# Computed substitutions in a nanobody against a Fagales phosphatase-family domain

The target is an endonuclease/exonuclease/phosphatase domain-containing protein from Fagales, and the binder is a nanobody. Residues are numbered sequentially along each chain.

Target sequence: MNLILSWNVKGLNVVEKRLQIRNLLRTWRPDIVCLQETKLEWIARGIVRSIWSCPYIDWLYLGFKGASGGIVLMWDQRLVEKVEEAVGQFSVSCKFKNVGDMGQI

Starting binder sequence: QVQLQESGGGLVQAGGSLRLSCAVSGITVSTSHLYWYRQAPGKQRELVAIIYKNGGIFYADSAKGRFTISRDNTKNTVYLQMDNLKPEDTAVYYCNADNVDGEYWGQGTQVTVSS

Modelled complex:
Amino acid sequence: MNLILSWNVKGLNVVEKRLQIRNLLRTWRPDIVCLQETKLEWIARGIVRSIWSCPYIDWLYLGFKGASGGIVLMWDQRLVEKVEEAVGQFSVSCKFKNVGDMGQI
Amino acid sequence: QVQLQESGGGLVQAGGSLRLSCAVSGITVSTSHLYWYRQAPGKQRELVAIIYKNGGIFYADSAKGRFTISRDNTKNTVYLQMDNLKPEDTAVYYCNADNVDGEYWGQGTQVTVSS
């Protein structure tokens, strides 16, 4: 059973917010995390790692000019694999499969 | 072995154009987030452009309307087309790839724009 967490964070450019989110992720230990309204025009590994300290993290980012902005979707590649992706102007949808469901022998 | 090798830099007059290339081996550009950064002497390194693995593109304000990032998945290469170059574009330009295996940097290519 996968745990998916989703938050409207209302900005990620403040260190205190990123620490709060990181602490929540340590507590809940999700497989997939979606953060909305990041208010970042772009994102790179530094910001992602400041939020989730998983060394096997992968992500995708949908940024928007001007408006409410930014959706980051992050996941632990040891636990899930993204197999489909659909990106709209204001939305992102992904399909994941569990890694090792059939290979845990 | 992952390697990123930039090329295409050089000296160009203001108003001119250059196309930078970043040849990538050991990882696949279509499954990587790809960045161009630049660093002028005495300044902090700054973002120029991004092409995310899903094809999304972002340009820094300094690059909008003049620079174009693209990739060629069959050549495993990332490009930065730079048009209408200005002396303030003078810098070492770096290619950066980020995927699930890690973050990788090229050695940089010098771009010099004379007035």
């Amino acid at each position: 059973m996968n745990l998916i967490l989703s938050w409207n964070v209302k900005g990620l450019n403040v260190v205190e917010k990123r620490l709060q989110i990181r602490n929540l992720l340590r507590t809940w230990r999700p497989d997939i995390v979606c953060l909305q309204e990041t208010k970042l025009e772009w994102i790179a590994r530094g910001i992602v790692r400041s939020i989730w300290s998983c060394p096997y993290i992968d992500w995708l980012y949908l940024g928007f000019k001007g408006a409410s902005g930014g959706i980051v979707l992050m996941w632990d590649q040891r636990l899930v694999e993204k197999v489909e992706e659909a990106v709209g102007q204001f939305s992102v949808s992904c399909k994941f499969k569990n890694v090792g469901d059939m290979g845990q022998i | 072995q992952v390697q990123l090798q930039e090329s295409g830099g050089g000296l160009v007059q203001a108003g001119g154009s250059l196309r930078l290339s970043c040849a990538v081996s050991g990882i696949t550009v279509s499954t990587s987030h790809l960045y161009w950064y630049r660093q002028a002497p005495g300044k902090q390194r700054e973002l120029v452009a991004i092409i995310y693995k899903n094809g999304g593109i972002f340009y820094a304000d300094s690059a909008k309307g003049r620079f174009t990032i693209s990739r060629d998945n069959t050549k495993n290469t990332v490009y930065l087309q730079m048009d209408n170059l200005k002396p303030e574009d003078t810098a070492v330009y770096y290619c950066n790839a980020d995927n699930v295996d890690g973050e990788y940097w090229g050695q940089g290519t010098q771009v010099t724009v004379s007035s």

Every structure and outcome below is computed by a prediction model, and none has been tested by experiment.

## Tyr52 in CDR2 and Tyr35 in CDR1

Trial 1 makes the substitution tyrosine 52 to tryptophan in the binder's CDR2. In the starting design, the side chain of Tyr52 hydrogen-bonds to the backbone of the target's Ile43 and lies against the target's Tyr61. It is through this substitution that the binder is modified, and its predicted affinity for the target falls. The starting design remains the incumbent. The model finds no reliable placement for Trp52, so its contacts cannot be read. Tryptophan stays aromatic but is bulkier and lacks the tyrosine hydroxyl, which may be why it is a poor replacement.

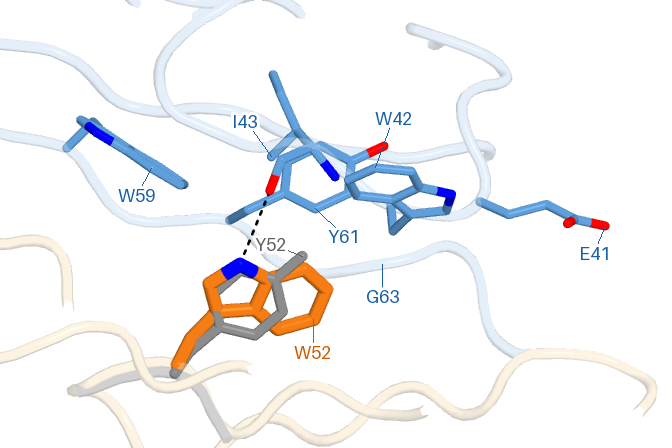
Tyrosine 52 to tryptophan, with the old side chain in gray, the new one in orange and target residues including Ile43, Trp59 and Tyr61 in blue. These views use one predicted model apiece and draw its polar contacts as dashes; the discussion ignores those that don't recur across predictions.

Trial 2 combines tyrosine 35 to phenylalanine in CDR1 with tyrosine 52 to phenylalanine in CDR2. Both tyrosines hydrogen-bond through their side chains to the backbone of the target's Ile43; Tyr35 also sits against the target's Ala44, and Tyr52 against its Tyr61. The likely effect of the pair is that binding gets weaker, and the incumbent is kept. Neither phenylalanine is placed with confidence. Phenylalanine keeps the ring and drops the hydroxyl, so lost hydrogen bonding is a plausible cause, but the trial cannot say which position matters more.

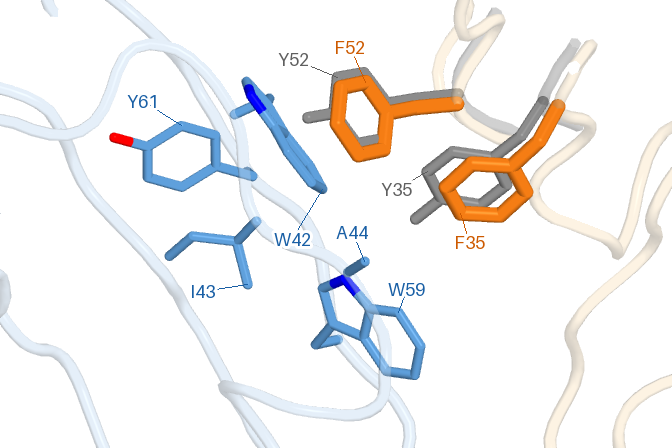
Tyrosine 52 and tyrosine 35, each to phenylalanine, near the target's Ile43, Ala44 and Tyr61.

Trial 3 tests tyrosine 52 to leucine, again in place of a residue that bonds to the backbone of the target's Ile43 and rests on its Tyr61. The binding outlook is likely negative, and the substitution is not carried forward. The pose of Leu52 is too uncertain to interpret. Leucine is greasy but has neither a ring nor a polar group, so it probably cannot replace what tyrosine offers here.

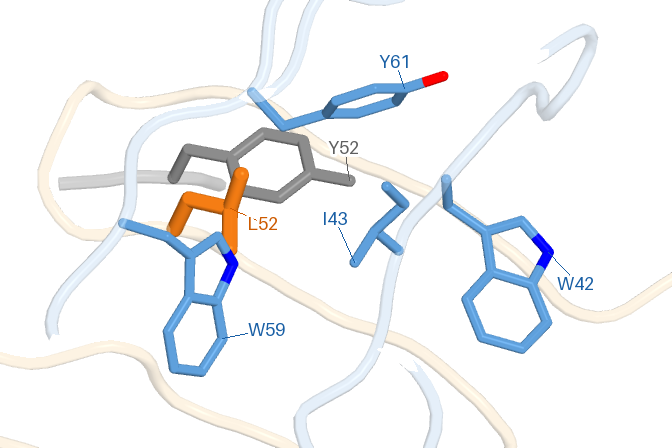
Tyrosine 52 to leucine, with the target's Trp42, Ile43, Trp59 and Tyr61.

Trial 4 puts a charge at the same place: tyrosine 52 to arginine, with the same Ile43 and Tyr61 contacts at stake. Introduce it and what you get is a predicted decline in binding, so the incumbent stands. No dependable contacts are predicted for Arg52. Arginine can hydrogen-bond, but it is long, charged and not aromatic, which likely suits this spot poorly.

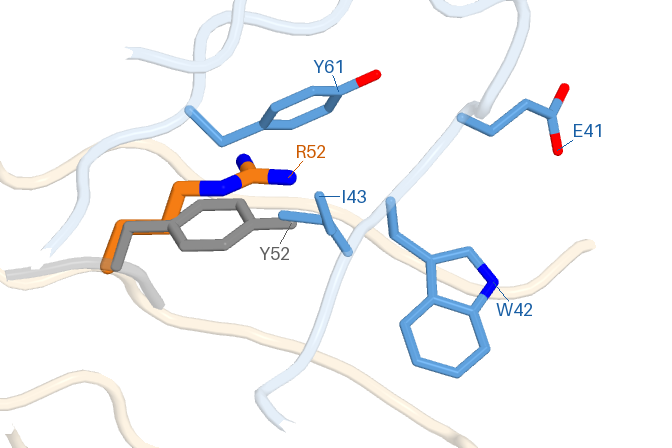
Tyrosine 52 to arginine, laid onto the earlier design's pose, with the target's Glu41, Trp42, Ile43 and Tyr61.

## CDR3 beside the target's Arg45

Trial 5 changes two CDR3 residues: aspartate 101 to glycine and glutamate 103 to aspartate. Asp101 has no steady contact with the target, and Glu103 only grazes the target's Arg45. Swapping in this pair is predicted to leave the binder a stronger binder of the target, and the result becomes the incumbent. Gly101 still has no steady contact, while Asp103 now lies against Arg45. An acid suits a positively charged neighbor, and the shorter one may settle better, but the trial does not separate the two substitutions.

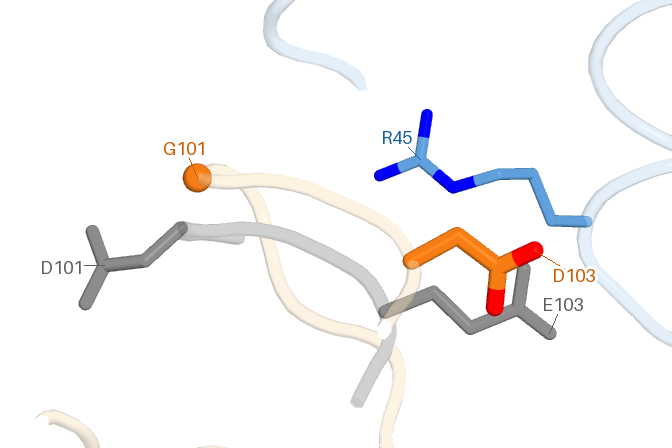
Glutamate 103 to aspartate and aspartate 101 to glycine, near the target's Arg45.

Trial 6 pairs glycine 56 to serine in CDR2 with valine 100 to glycine in CDR3. Gly56 has no steady target contact; Val100 rests on the target's Asp58 and Gln77. It is through this pair that the binder is modified, and its predicted affinity rises, giving a new incumbent. Ser56 also makes no steady contact. Gly100 gives up the valine's packing, and its backbone hydrogen-bonds to Arg45. Nearby, the binder's His33 gains a hydrogen bond to the target's Asp58, Asp98 packs against its Trp59, and the backbone of Asn99 bonds to its Gln77. Removing valine's bulk may let CDR3 sit closer, though the serine's share is unknown.

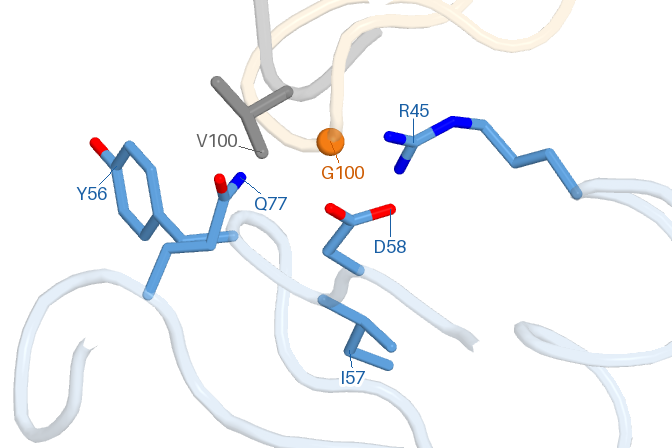
Valine 100 to glycine, with the target's Arg45, Tyr56, Ile57, Asp58 and Gln77.

## Phe58 in CDR2, with CDR3 partners

Trial 7 combines phenylalanine 58 to tyrosine at the end of CDR2 with aspartate 103 to asparagine in CDR3. Phe58 packs against the target's Glu41 and Trp42, and Asp103 against its Arg45. The likely effect is that binding gets much weaker, and the incumbent is retained. Neither new side chain has a trustworthy position. Asparagine removes a negative charge facing Arg45, while tyrosine adds a polar group to a greasy contact; either could contribute.

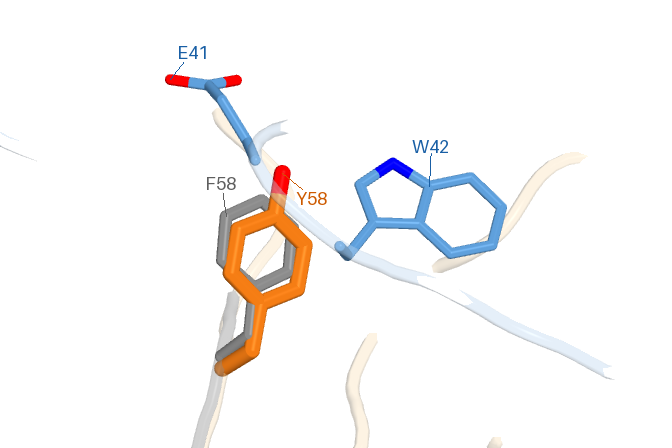
Phenylalanine 58 to tyrosine, laid onto the earlier design's pose, with the target's Glu41 and Trp42.

Trial 8 tries phenylalanine 58 to aspartate together with glycine 100 to isoleucine. The phenylalanine covers the target's Glu41 and Trp42; the glycine's backbone hydrogen-bonds to Arg45. The binding outlook is likely negative, by a large margin, and neither substitution is kept. The model commits to no clear contacts for either. Aspartate would bring a negative charge near Glu41 and lose the aromatic surface, and isoleucine restores bulk at position 100, so both are plausible culprits.

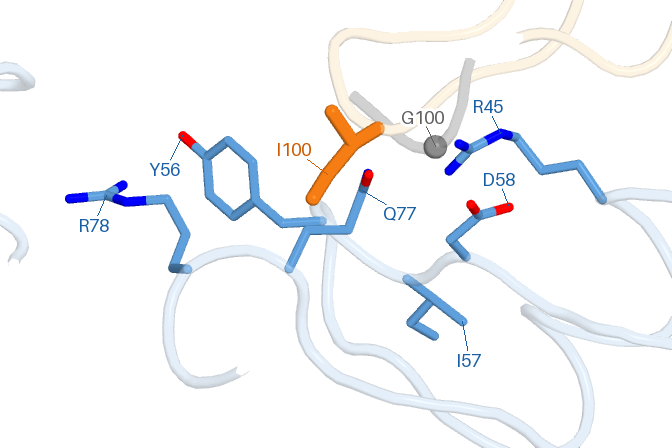
Glycine 100 to isoleucine, laid onto the earlier design's pose, with target residues including Arg45, Tyr56, Asp58 and Gln77.

Trial 9 returns to phenylalanine 58 to tyrosine, now with glycine 101 to arginine in CDR3. Phe58 still packs on the target's Glu41 and Trp42, and Gly101 lies only lightly near its Arg45, Pro55 and Gln77. Introduce this pair and what you get is a large predicted decline in binding; the incumbent is unchanged. Both placements are unreliable. A positive side chain close to Arg45 would probably be repelled, but the tyrosine may also share the blame.

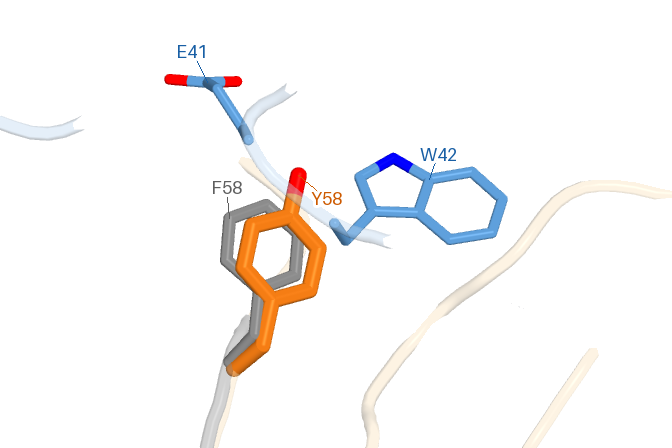
Phenylalanine 58 to tyrosine, laid onto the earlier design's pose, with the target's Glu41 and Trp42.

Trial 10 replaces two CDR2 residues: tyrosine 52 to valine and phenylalanine 58 to arginine. Tyr52 hydrogen-bonds to the backbone of the target's Ile43, and Phe58 packs on Glu41 and Trp42. Swapping in both is predicted to leave the binder a far weaker binder of the target, and the incumbent stays. No firm pose emerges for either residue. Valine cannot make the tyrosine's side-chain hydrogen bond. Arginine could attract Glu41 but gives up phenylalanine's greasy, aromatic character, so the combined loss is unsurprising.

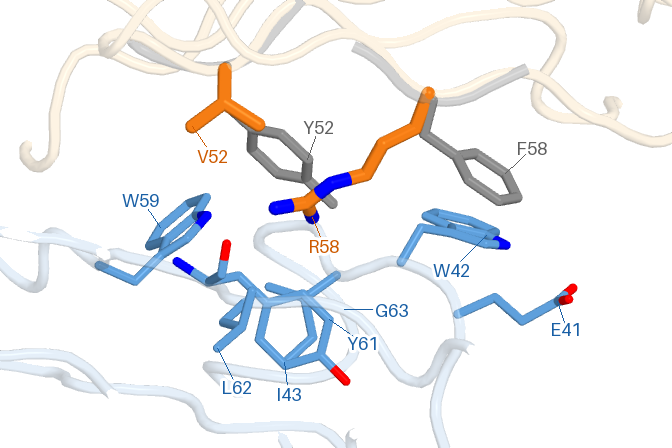
Phenylalanine 58 to arginine and tyrosine 52 to valine, laid onto the earlier design's pose, with target residues including Glu41, Trp42, Ile43 and Tyr61.

## CDR1

Trial 11 makes a single substitution, histidine 33 to tyrosine. His33 hydrogen-bonds to the target's Asp58 and to the backbone of its Trp59, and also packs against Trp59. It is through this substitution that the binder is modified, and its predicted affinity falls sharply. The incumbent is kept. Tyr33 has no confident position. Tyrosine is also aromatic and polar, but it is larger, and probably does not fit the space that histidine fills.

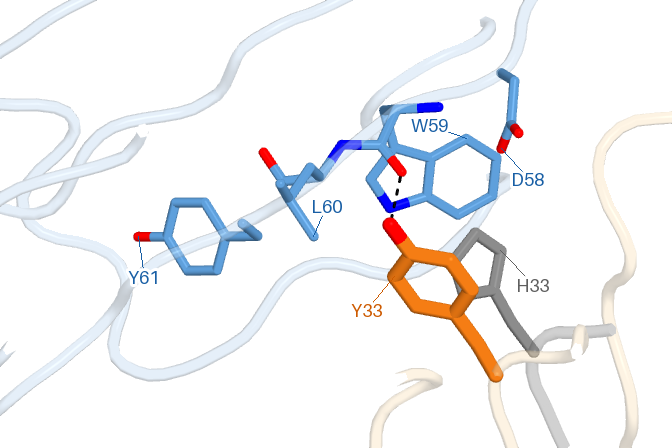
Histidine 33 to tyrosine, with the target's Asp58, Trp59, Leu60 and Tyr61.

Trial 12 substitutes the neighboring residue, serine 32 to tyrosine. Ser32 has no steady contact with the target. The likely effect is that binding gets stronger, and this design becomes the incumbent. Tyr32 makes no steady contact either. Elsewhere, the binder's Asn54 now packs on the target's Glu85, and Asp103 forms a salt bridge with Arg45. The contacts do not explain how a residue away from the interface brings this about.

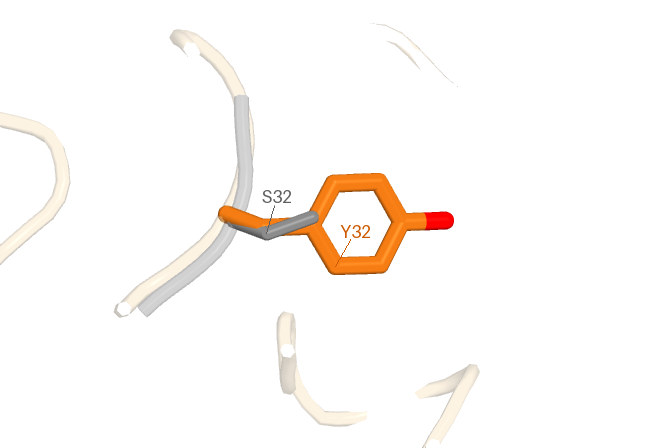
Serine 32 to tyrosine, with no target residue close enough to be drawn.

## Position 101 in CDR3

Trial 13 makes the substitution glycine 101 to isoleucine. Gly101 has only slight contact with the target's Arg45, Pro55 and Gln77. The binding outlook is likely positive, and the design becomes the incumbent. Ile101 packs against the target's Tyr56 and Gln77, and its backbone hydrogen-bonds to Arg45, while Gly100 loses its own backbone bond to that arginine. A greasy side chain probably helps by covering surface that glycine leaves open.

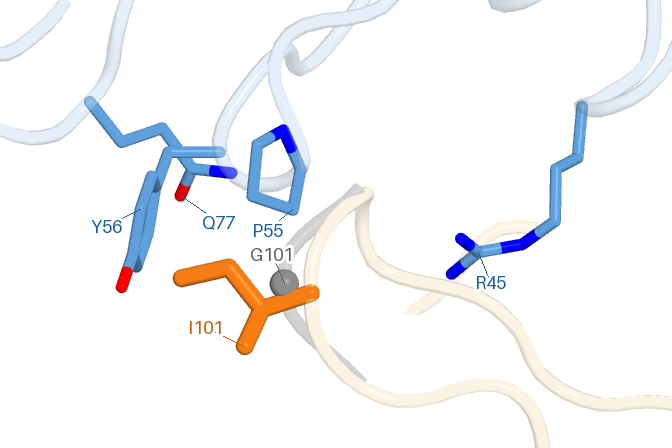
Glycine 101 to isoleucine, with the target's Arg45, Pro55, Tyr56 and Gln77.

## Asn54 in CDR2 and Asp98 in CDR3

Trial 14 tests asparagine 54 to glutamine. Asn54 hydrogen-bonds to the target's Glu85 and packs against it. Introduce the longer side chain and what you get is no predicted shift in binding, so the incumbent remains. Gln54 loses the hydrogen bond to Glu85 but still packs there, reaches Leu60, and bonds to the backbone of Tyr61. Since both residues carry the same amide group, one set of contacts may simply offset the other.

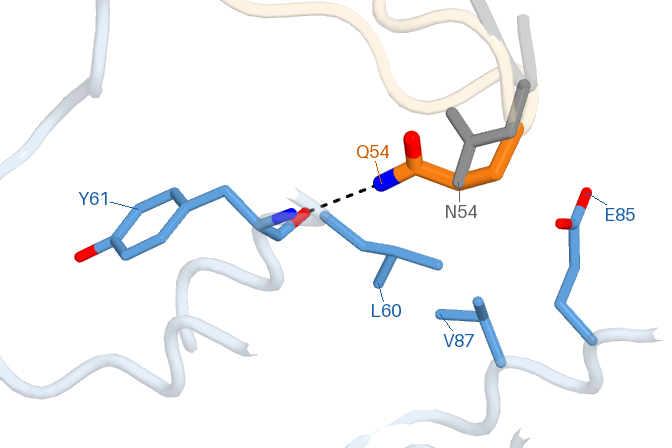
Asparagine 54 to glutamine, with the target's Leu60, Tyr61, Glu85 and Val87.

Trial 15 makes aspartate 98 to glutamine. Asp98 forms a salt bridge with the target's Arg45 and packs on both Arg45 and Trp59. Swapping it in is predicted to leave the binder a much weaker binder of the target, and the incumbent holds. Gln98 still packs on Trp59 and hydrogen-bonds to the backbone of Arg45, and the backbones of Asn99 and Gly100 pick up bonds to the target. However, the salt bridge is gone, as is Tyr35's hydrogen bond to Trp59. Loss of the negative charge is the likeliest reason: glutamine is polar but neutral.

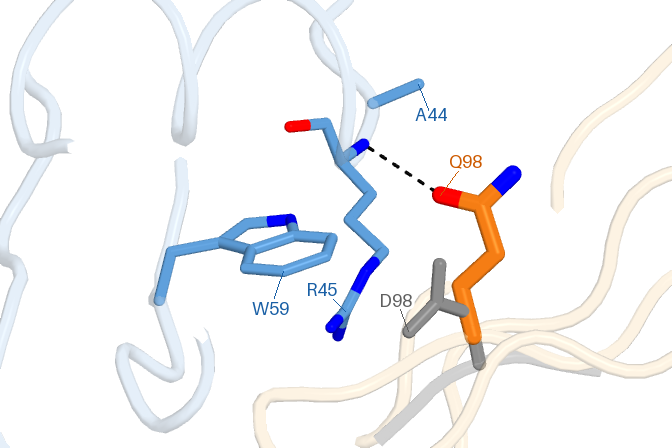
Aspartate 98 to glutamine, with the target's Ala44, Arg45 and Trp59.

## The CDR2 side chains around the target's Trp42 and Asp58

Trial 16 combines lysine 53 to tyrosine with asparagine 54 to serine. Lys53 forms a salt bridge with the target's Asp58, and Asn54 hydrogen-bonds to and packs on Glu85. It is through this pair that the binder is modified, and its predicted affinity falls by a large amount; the incumbent stays. Neither replacement is placed reliably. Tyrosine cannot supply lysine's positive charge, and serine is shorter than asparagine, but their effects cannot be separated.

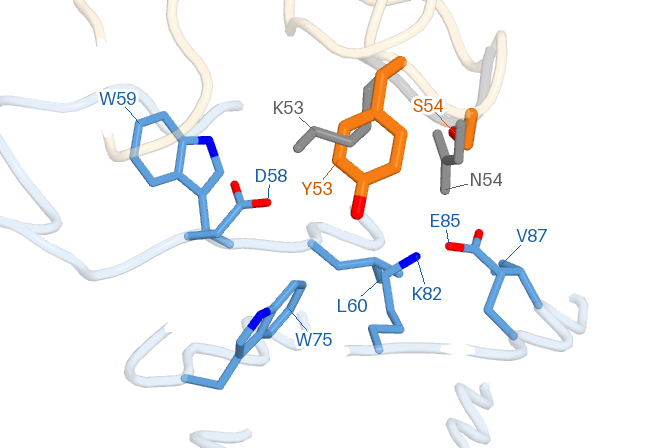
Lysine 53 to tyrosine and asparagine 54 to serine, laid onto the earlier design's pose, with target residues including Asp58, Leu60 and Glu85.

Trial 17 changes isoleucine 50 to leucine and phenylalanine 58 to leucine. Ile50 packs on the target's Trp42, and Phe58 on Glu41 and Trp42. The likely effect is that binding gets neither stronger nor weaker, and the incumbent is not replaced. Both leucines keep the contacts of the residues they replace, and the binder's Tyr35 and Tyr37 also come to rest on Trp42. Greasy character seems to be what this patch mainly needs.

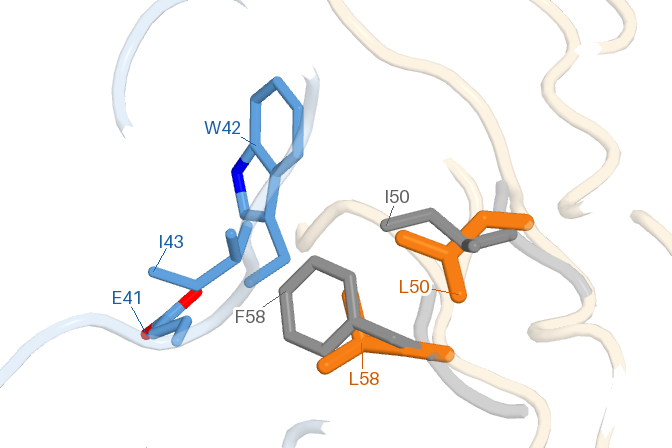
Phenylalanine 58 and isoleucine 50, each to leucine, with the target's Glu41, Trp42 and Ile43.

## Positions 100 and 101 in CDR3

Trial 18 pairs glycine 100 to phenylalanine with isoleucine 101 to leucine. In the incumbent, the backbone of Gly100 hydrogen-bonds to the target's Arg49; Ile101 bonds through its backbone to Arg45 and packs on Tyr56 and Gln77. The binding outlook is likely strongly negative, and the pair is rejected. Phe100 packs on Tyr56, Ile57 and Gln77, but Leu101 keeps only Tyr56. Bonds from Tyr35 to Trp59 and from Asn99 to Gln77 disappear, as does Asp98's packing on Trp59. Phenylalanine's bulk may push the loop out of place, though leucine's part is not isolated.

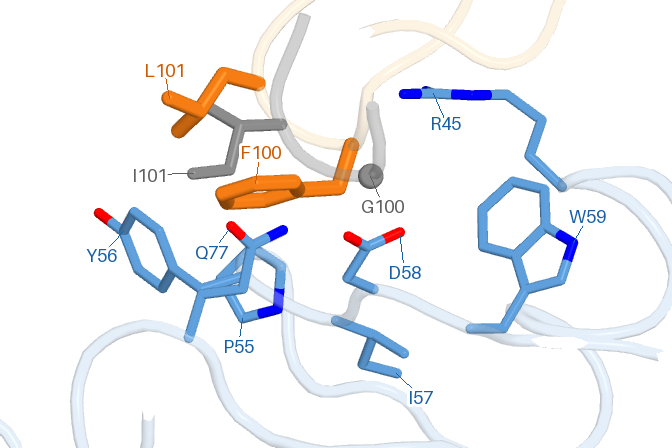
Glycine 100 to phenylalanine and isoleucine 101 to leucine, with target residues including Arg45, Tyr56, Ile57, Trp59 and Gln77.

## The final design

The best design is the one from trial 13. Relative to the start it carries tyrosine 32, serine 56, glycine 100, isoleucine 101 and aspartate 103, and its predicted improvement in binding is large.

Final binder sequence: QVQLQESGGGLVQAGGSLRLSCAVSGITVSTYHLYWYRQAPGKQRELVAIIYKNGSIFYADSAKGRFTISRDNTKNTVYLQMDNLKPEDTAVYYCNADNGIGDYWGQGTQVTVSS

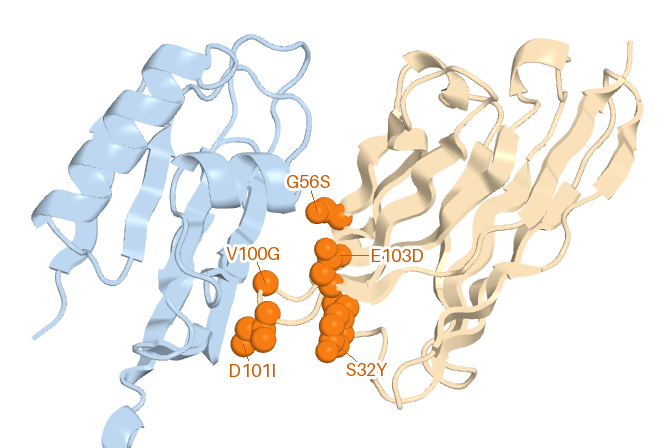
The whole final complex, with the target in pale blue, the binder in pale orange and the side chains that differ from the start as orange spheres.

## What this target wants from a binder

The predictions favor a binder with acids in CDR3 facing the target's Arg45. Asp98 is the clearest case, since neutral glutamine alone costs much of the predicted binding. Asp103 appears to help in the same way, though it was only changed alongside other residues. Extra positive charge near Arg45 is best avoided.

In CDR2, tyrosine at position 52 outperforms every replacement tried, and its hydroxyl is the feature they all lack. Position 58 favors a greasy side chain against Trp42: leucine appears acceptable, while polar or charged choices fare badly, always in company with another substitution. Position 54 accepts either amide. Lys53 suits Asp58 by charge, but its own importance is not isolated.

In CDR1, His33 is worth keeping beside Asp58 and Trp59. Tyrosine at position 32 is favored for reasons the contacts do not reveal.

At the CDR3 tip, the predictions favor a small residue at position 100 followed by isoleucine at 101. Bulky residues at 100 do worse wherever they are tried, but never alone, so that lesson remains tentative.